User: How can a small helical binder cover a hydrophobic patch bordered by polar side chains? My target is a LuxR family transcriptional regulator from Bacteroidota, and my minibinder has 64 residues.

Target: MNRKITLAIVDDHPIVVQGLQMILTNNSEINVTGCFTSGSDFIEFLKNNEVDIVLLDVMLPDGNGMDLCKEIKSISPNICVLALSNHSERSIVMQMLQNGASGYLLKNVSVQELTSCIYDALNGEVAFSKAVKEILARPSANDLKGIPQLTKREKEVLQLIAEGKTTALMAKHLFVSPLTIETHRRNLLQKFEVKNVASLIKIAADQGLLKFIG

Starting binder: MSFDDDDLDLSDEEFMRLAVEFMRDHYRRHGPENFMEFLNWIQELYEENPPELRRLLREFRRRR

This is the structural model for those sequences.
């Protein structure tokens, strides 16, 4: 009944890990059982160790924290994943929740608010810092419309546009006519309700539809 | 201005020890209310201006 909460920290900044560990070990109800600068090290740890809650940095070098959150939940469905991030974009917050996160906090929260969110998540509530609650309380035009449905070919064309390929190169790569490429481009602009390629790339990136370029 | 050889040769181990002490000192002096904001500021310095962070840690060592 009164056993300590087992907590892990995953953040690729060793100074942040040390600072979080320092403040959390001041709480007699929390046992920081592991600190990790990579997602793969944490996944290995989970093979032989139980963790009640993990503070997870959304932006990790060996994989983004959104993919890691999904992997953690697939391995240990009962673990609470609390996202901790400097990024407050609504789409990122919503994606983390969709991937099974138990909450989302900005890194500028107070220690008291961090601790409160830890308890809220462990009690089965979805925990948010005040700033994130305000973001989620506002309707967004993009959220109301949803993400456009793209055909398989449209996804391929979108990615090549973002990579800077010309119409001729895209046509050659996909074994279609240049006219077919222009039709797909027009359809993409219409589906995203934008007037030009620069706006198309920006909104597609904002919605998480592009693979890493480079 | 010239650097002392000891100041210029902060090892990775000494850097982390001083960083922890610096963070602990801030928590003691200013409490928990703004500590996470301070921690985030330290992370930002580490990423964007590492020499300034090292300078602050050396200055912290001299003053305590």
């Amino acid at each position: 009944m009164n056993r300590k909460i087992t907590l892990a920290i995953v953040d690729d900044h060793p100074i942040v890990v040390q600072g979080l560990q320092m403040i959390l070990t001041n709480n007699s109800e929390i046992n920081v059982t592991g600190c990790f600068t990579s997602g793969s090290d944490f996944i290995e740890f989970l093979k032989n160790n139980e963790v009640d809650i993990v503070l997870l940095d959304v932006m990790l070098p060996d994989g983004n924290g959104m993919d890691l959150c999904k992997e953690i939940k697939s391995i240990s469905p009962n673990i609470c994943v609390l996202a901790l991030s400097n990024h407050s974009e609504r789409s990122i917050v919503m994606q983390m929740l969709q991937n099974g996160a138990s909450g989302y906090l900005l890194k500028n929260v107070s220690v008291q608010e961090l601790t409160s969110c830890i308890y809220d998540a462990l009690n089965g509530e979805v925990a948010f810092s005040k700033a994130v609650k305000e973001i989620l309380a506002r309707p967004s035009a993009n959220d109301l419309k949803g993400i456009p449905q793209l055909t398989k070919r449209e996804k391929e064309v979108l990615q090549l546009i973002a990579e800077g390929k010309t119409t001729a190169l895209m046509a050659k790569h996909l074994f279609v006519s240049p006219l077919t490429i222009e039709t797909h481009r027009r359809n993409l602009l219409q589906k995203f309700e934008v007037k030009n390629v620069a706006s198309l790339i920006k909104i597609a990136a904002d919605q998480g539809l592009l693979k890493f370029i480079g | 201005m010239s650097f002392d050889d000891d100041d210029l040769d902060l090892s990775d181990e000494e850097f982390m020890r001083l960083a922890v002490e610096f963070m602990r000192d801030h928590y003691r002096r200013h409490g928990p209310e703004n500590f996470m904001e301070f921690l985030n500021w330290i992370q930002e310095l580490y990423e964007e201006n590492p020499p300034e962070l090292r300078r602050l840690l050396r200055e912290f060592r001299r003053r305590r």

Model: It has to fit target I15, V16, G19, L20, M22 and I23 while accommodating nearby H13, N86, K107 and N108. Every structure and binding outcome here is a computer prediction, not a measurement. Each variant mutates the best binder so far, called the reference, and is compared with it.

User: What does V20N/N40H do?

Model: It is predicted to bind about as well, so the reference stays. Binder N20 hydrogen-bonds to target Q18, where valine simply packs. Binder H40 gives up asparagine's hydrogen bond to target N86 and only grazes K107. The gain and loss may cancel.

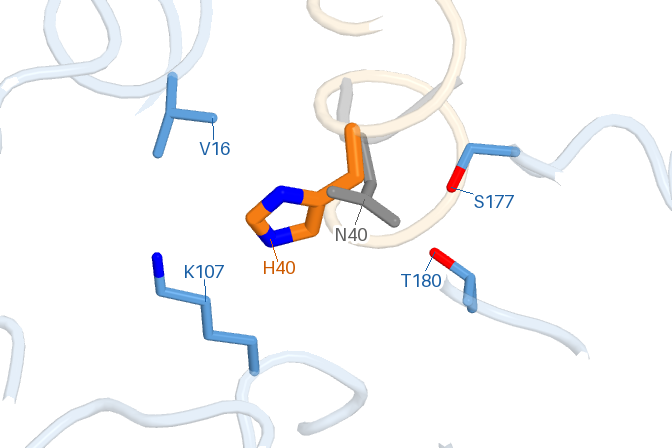
N40H is shown near target V16 and K107, with the old side chain gray, the new one orange and target residues blue. Only one of the repeated predictions is pictured each time, with dashes for its possible hydrogen bonds; the text follows the consensus of the predictions, so the two can differ.

User: And R24K/E47N?

Model: Predicted binding is worse. In the reference, binder R24 lies against target M22, and binder E47 hydrogen-bonds to target H13. Shorter side chains might miss these partners, but the variant has no reliable pose to check.

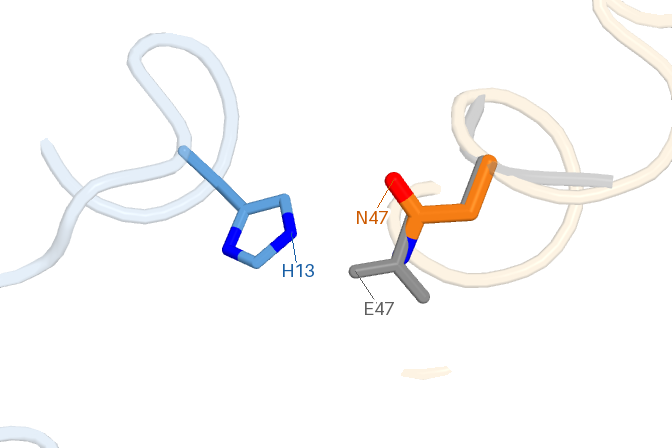
E47N is overlaid on the reference pose beside target H13.

User: What about F15Y/A19L?

Model: Little changes in predicted binding, and neither mutation is kept. Binder L19 rests on target I15, which alanine hardly reaches, but binder positions 15, 16 and 23 lose their packing there. Contact seems merely redistributed.

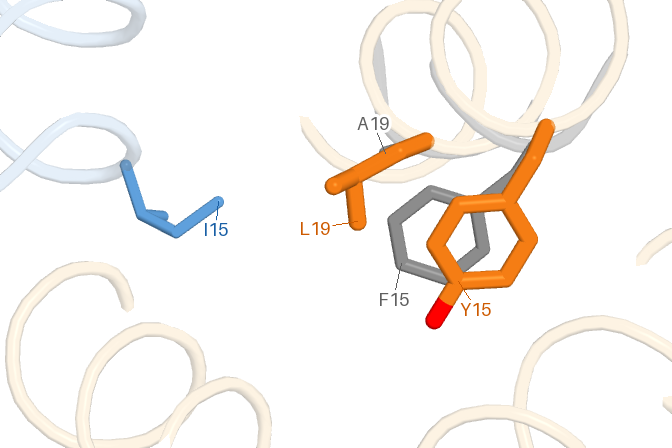
A19L and F15Y appear with target I15.

User: How does A19W/Y27W/E33N/M36W fare?

Model: It is predicted to bind far worse. Binder M36 normally nestles among target L20, N108, V109, V111 and L114. Three new tryptophans may crowd the interface, though the variant's placement is too uncertain to tell.

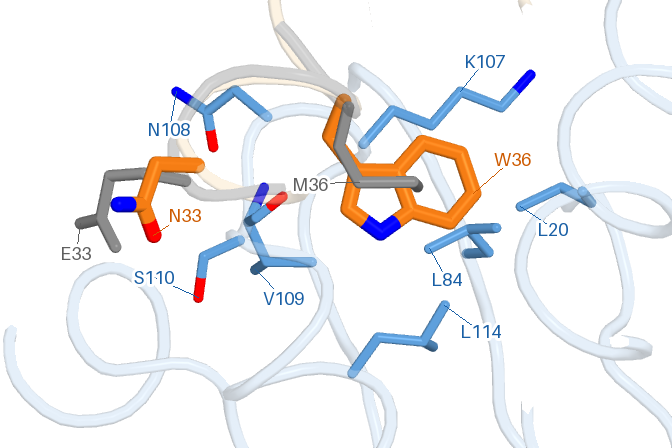
M36W and E33N are overlaid near target L20, N108, V109 and S110.

User: E33F/M36Y?

Model: This too is predicted to bind far worse, with no dependable pose. Binder E33 only brushes target S110 in the reference, so replacing the well-surrounded, flexible M36 with a rigid ring is the likelier cause.

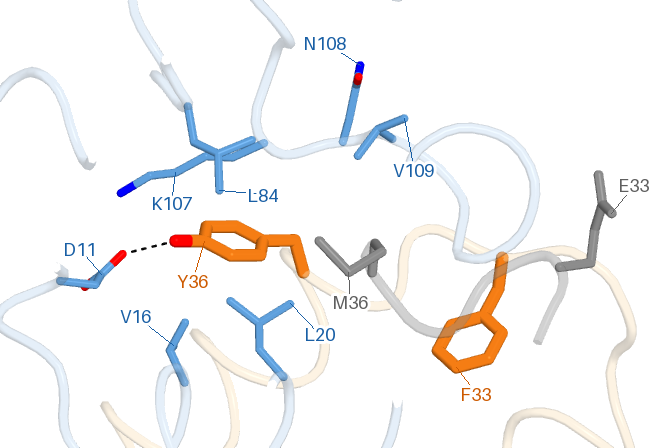
M36Y and E33F are drawn with target V16, L20, K107 and V109.

User: What happens with P32I/M36L?

Model: Far worse binding is predicted, and the geometry is unresolved. Leucine is hydrophobic but branches and lacks methionine's reach. However, binder P32 touches target V111 and may shape its own loop, so either mutation could be responsible.

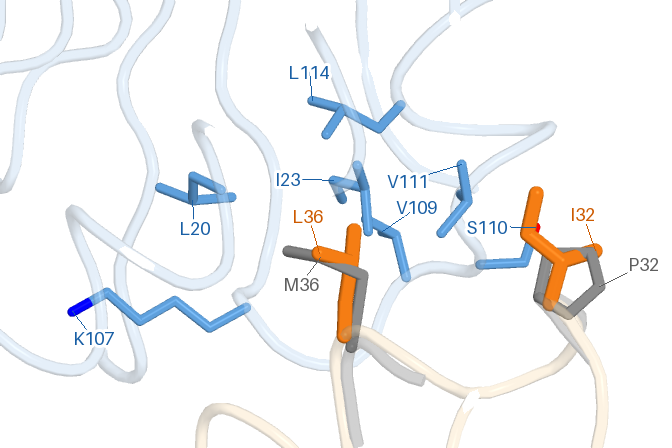
M36L and P32I are overlaid near target L20, I23 and V111.

User: And R24A/Y27N/M36Y/N40Y?

Model: The variant is predicted to bind worse. It replaces side chains that meet target M22, I23, L20 and N86, respectively. Without a trustworthy pose, the contacts cannot say which matters.

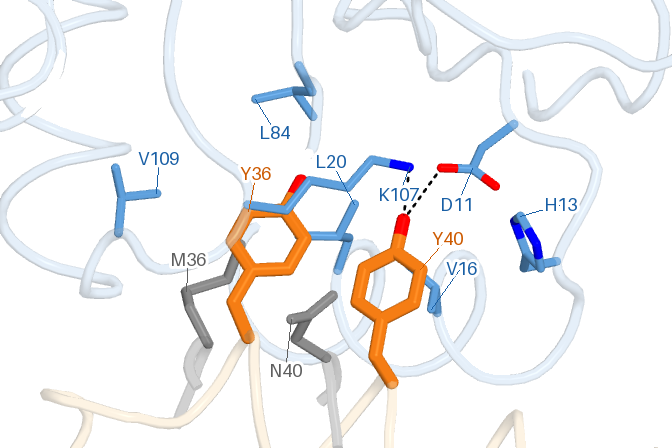
M36Y and N40Y appear among target H13, V16, L20 and K107.

User: What does A19V/N40V give?

Model: It is predicted to bind better and becomes the reference. Binder V19 packs against target I15. Binder V40 trades the hydrogen bond to target N86 for contact with K107, whose long hydrocarbon stem plausibly suits valine. Binder Q43 also gains hydrogen bonds to the target backbone at I15 and V16. Neither valine can be credited alone.

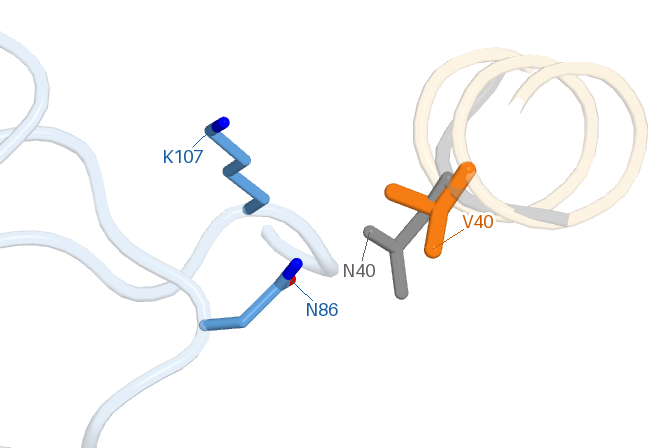
N40V is shown with target N86 and K107.

User: How about F35I/L39P?

Model: Binding is predicted to be worse. Binder I35 keeps target I23 and V111 but loses phenylalanine's contact with M22. Binder P39 still meets target G19, although proline may distort the binder's second helix.

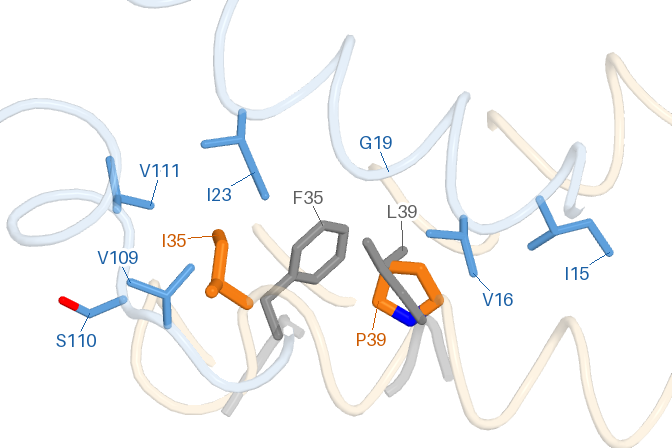
F35I and L39P are drawn near target G19, I23 and V111.

User: M23I/L39A?

Model: This pair is predicted to bind far better and is carried forward. Binder I23 holds onto target I15 and exchanges Q18 for M22. Binder A39 only skims target G19, where leucine packs, while binder M36 gains target G19 and I23, and binder Y27 hydrogen-bonds to target N26. Less bulk opposite the glycine may let the helices settle together, though the two mutations are not separated.

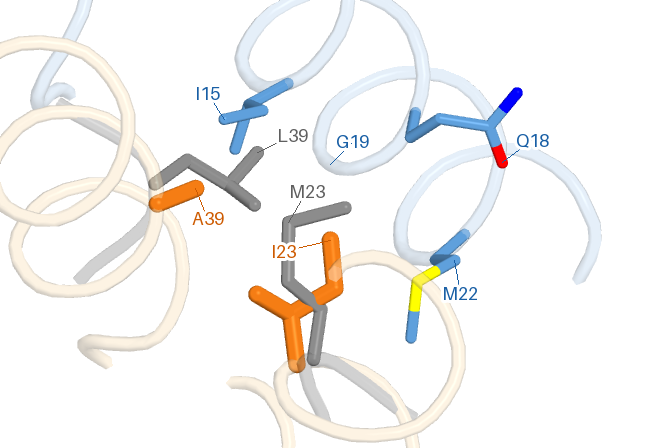
M23I and L39A appear with target I15, Q18, G19 and M22.

User: What about M36F/A39N?

Model: The prediction is far worse binding. Binder F36 keeps target L20 but swaps G19, I23 and N108 for V16, K107 and V109. Binder N39 hydrogen-bonds to the backbone of target I15, which may not repay the cost of stripping water from its amide.

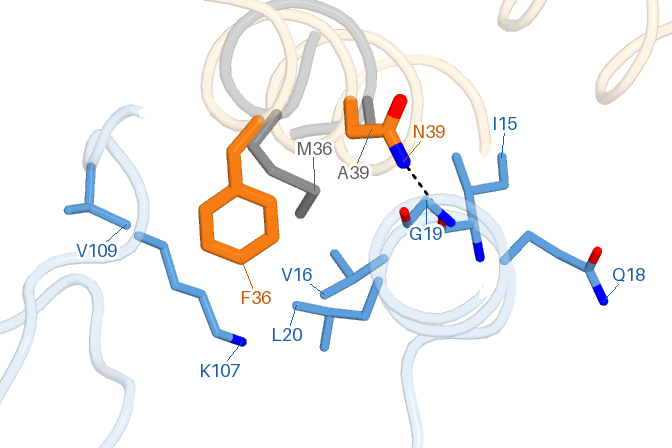
M36F and A39N are shown among target I15, V16, L20 and K107.

User: And E37N/V40E?

Model: It is predicted to bind far worse. Binder E37 forms a salt bridge with target R153 and packs against N108 and V176, whereas asparagine just grazes N108. Binder E40 touches target K107 without forming a salt bridge, so its charge may be poorly compensated.

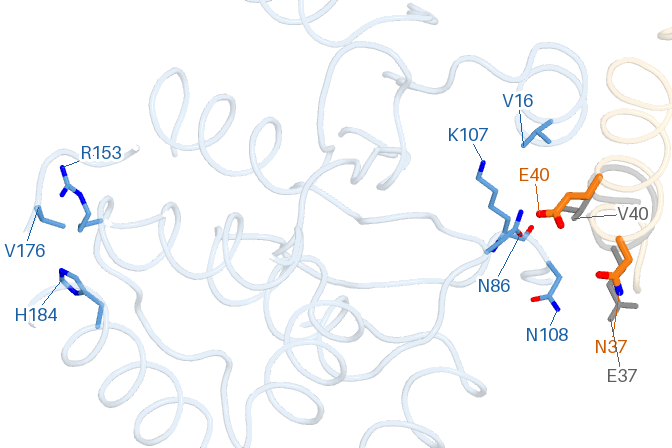
V40E and E37N are drawn with target K107, N108, R153 and V176.

User: How does E33R/E37I/A39L/V40R compare?

Model: Predicted binding is far worse. Binder I37 cannot form the salt bridge, binder R40 leaves target K107, and binder R33 hardly reaches target S110. With leucine back at 39, binder I23 loses target I15 and M22. Both crowding and positive charge near target K107 could contribute.

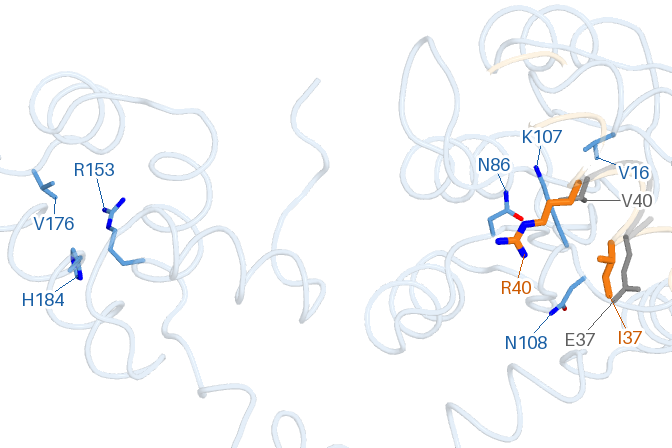
E37I and V40R appear near target N86, K107, N108 and R153.

User: N34G/W41R?

Model: Predicted binding is essentially unchanged, and the reference stands. Binder position 41 loses its packing against target V176 and S177, and binder position 34 its faint touch on target R153, suggesting these contacts are dispensable.

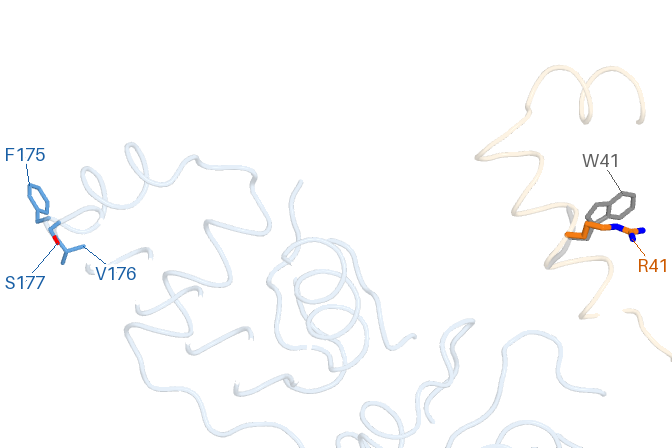
W41R is shown beside target F175, V176 and S177.

User: What happens with F35W/F38D?

Model: It is predicted to bind far worse and cannot be placed reliably. Binder F35 fits against target G19, M22 and I23, where tryptophan may be too large. Binder F38 scarcely contacts target F175, but aspartate there could destabilize the binder's own fold.

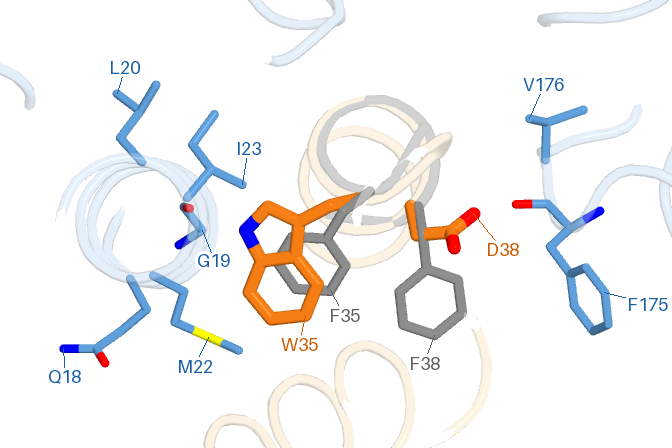
F35W and F38D are overlaid near target G19, M22, I23 and F175.

User: And F3P/Y27L/H30R/E47D?

Model: Better binding is predicted, making this the reference. Binder L27 stays against target M22 but lacks tyrosine's hydrogen bond to N26. Binder positions 3 and 30 make no lasting target contact before or after, and 47 still only brushes target H13. The contacts do not explain the gain.

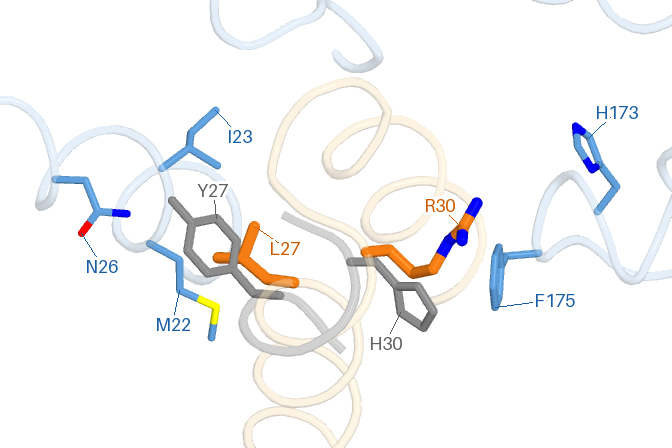
Y27L and H30R are drawn with target M22, I23 and N26.

User: Which design comes out best overall?

Model: The one carrying F3P/A19V/M23I/Y27L/H30R/L39A/N40V/E47D. It is predicted to bind far better than the start, with a confidently modelled interface.

Final binder: MSPDDDDLDLSDEEFMRLVVEFIRDHLRRRGPENFMEFAVWIQELYDENPPELRRLLREFRRRR

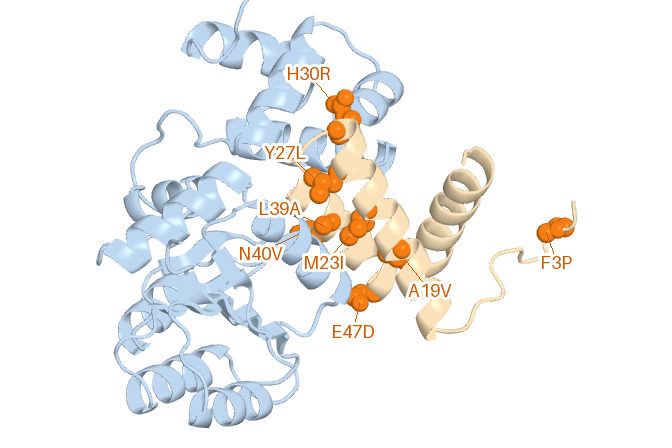
The final complex shows the target in pale blue, the binder in pale orange and the mutated side chains as orange spheres.

User: So what does this target want from a binder?

Model: The predictions favor a close hydrophobic fit along its helix. Binder M16, V19, I23, I42 and Y46 surround target I15, while binder I23, R24, L27 and F35 cover target M22. Flexible binder M36 reaches target G19, L20, I23 and N108, and binder P32 meets target V111. Binder Q43 supplies an amide that hydrogen-bonds to the target backbone.

They also favor small alanine at binder position 39, opposite target G19, and compact, uncharged valine at 40, against target K107. Binder E37 seems worth keeping, though its salt bridge is not among the final contacts.

They disfavor replacing binder M36 with leucine or aromatics, replacing F35, putting proline or larger side chains at 39, and placing charge at 40. Every variant combines mutations, so these preferences for single positions remain inferences.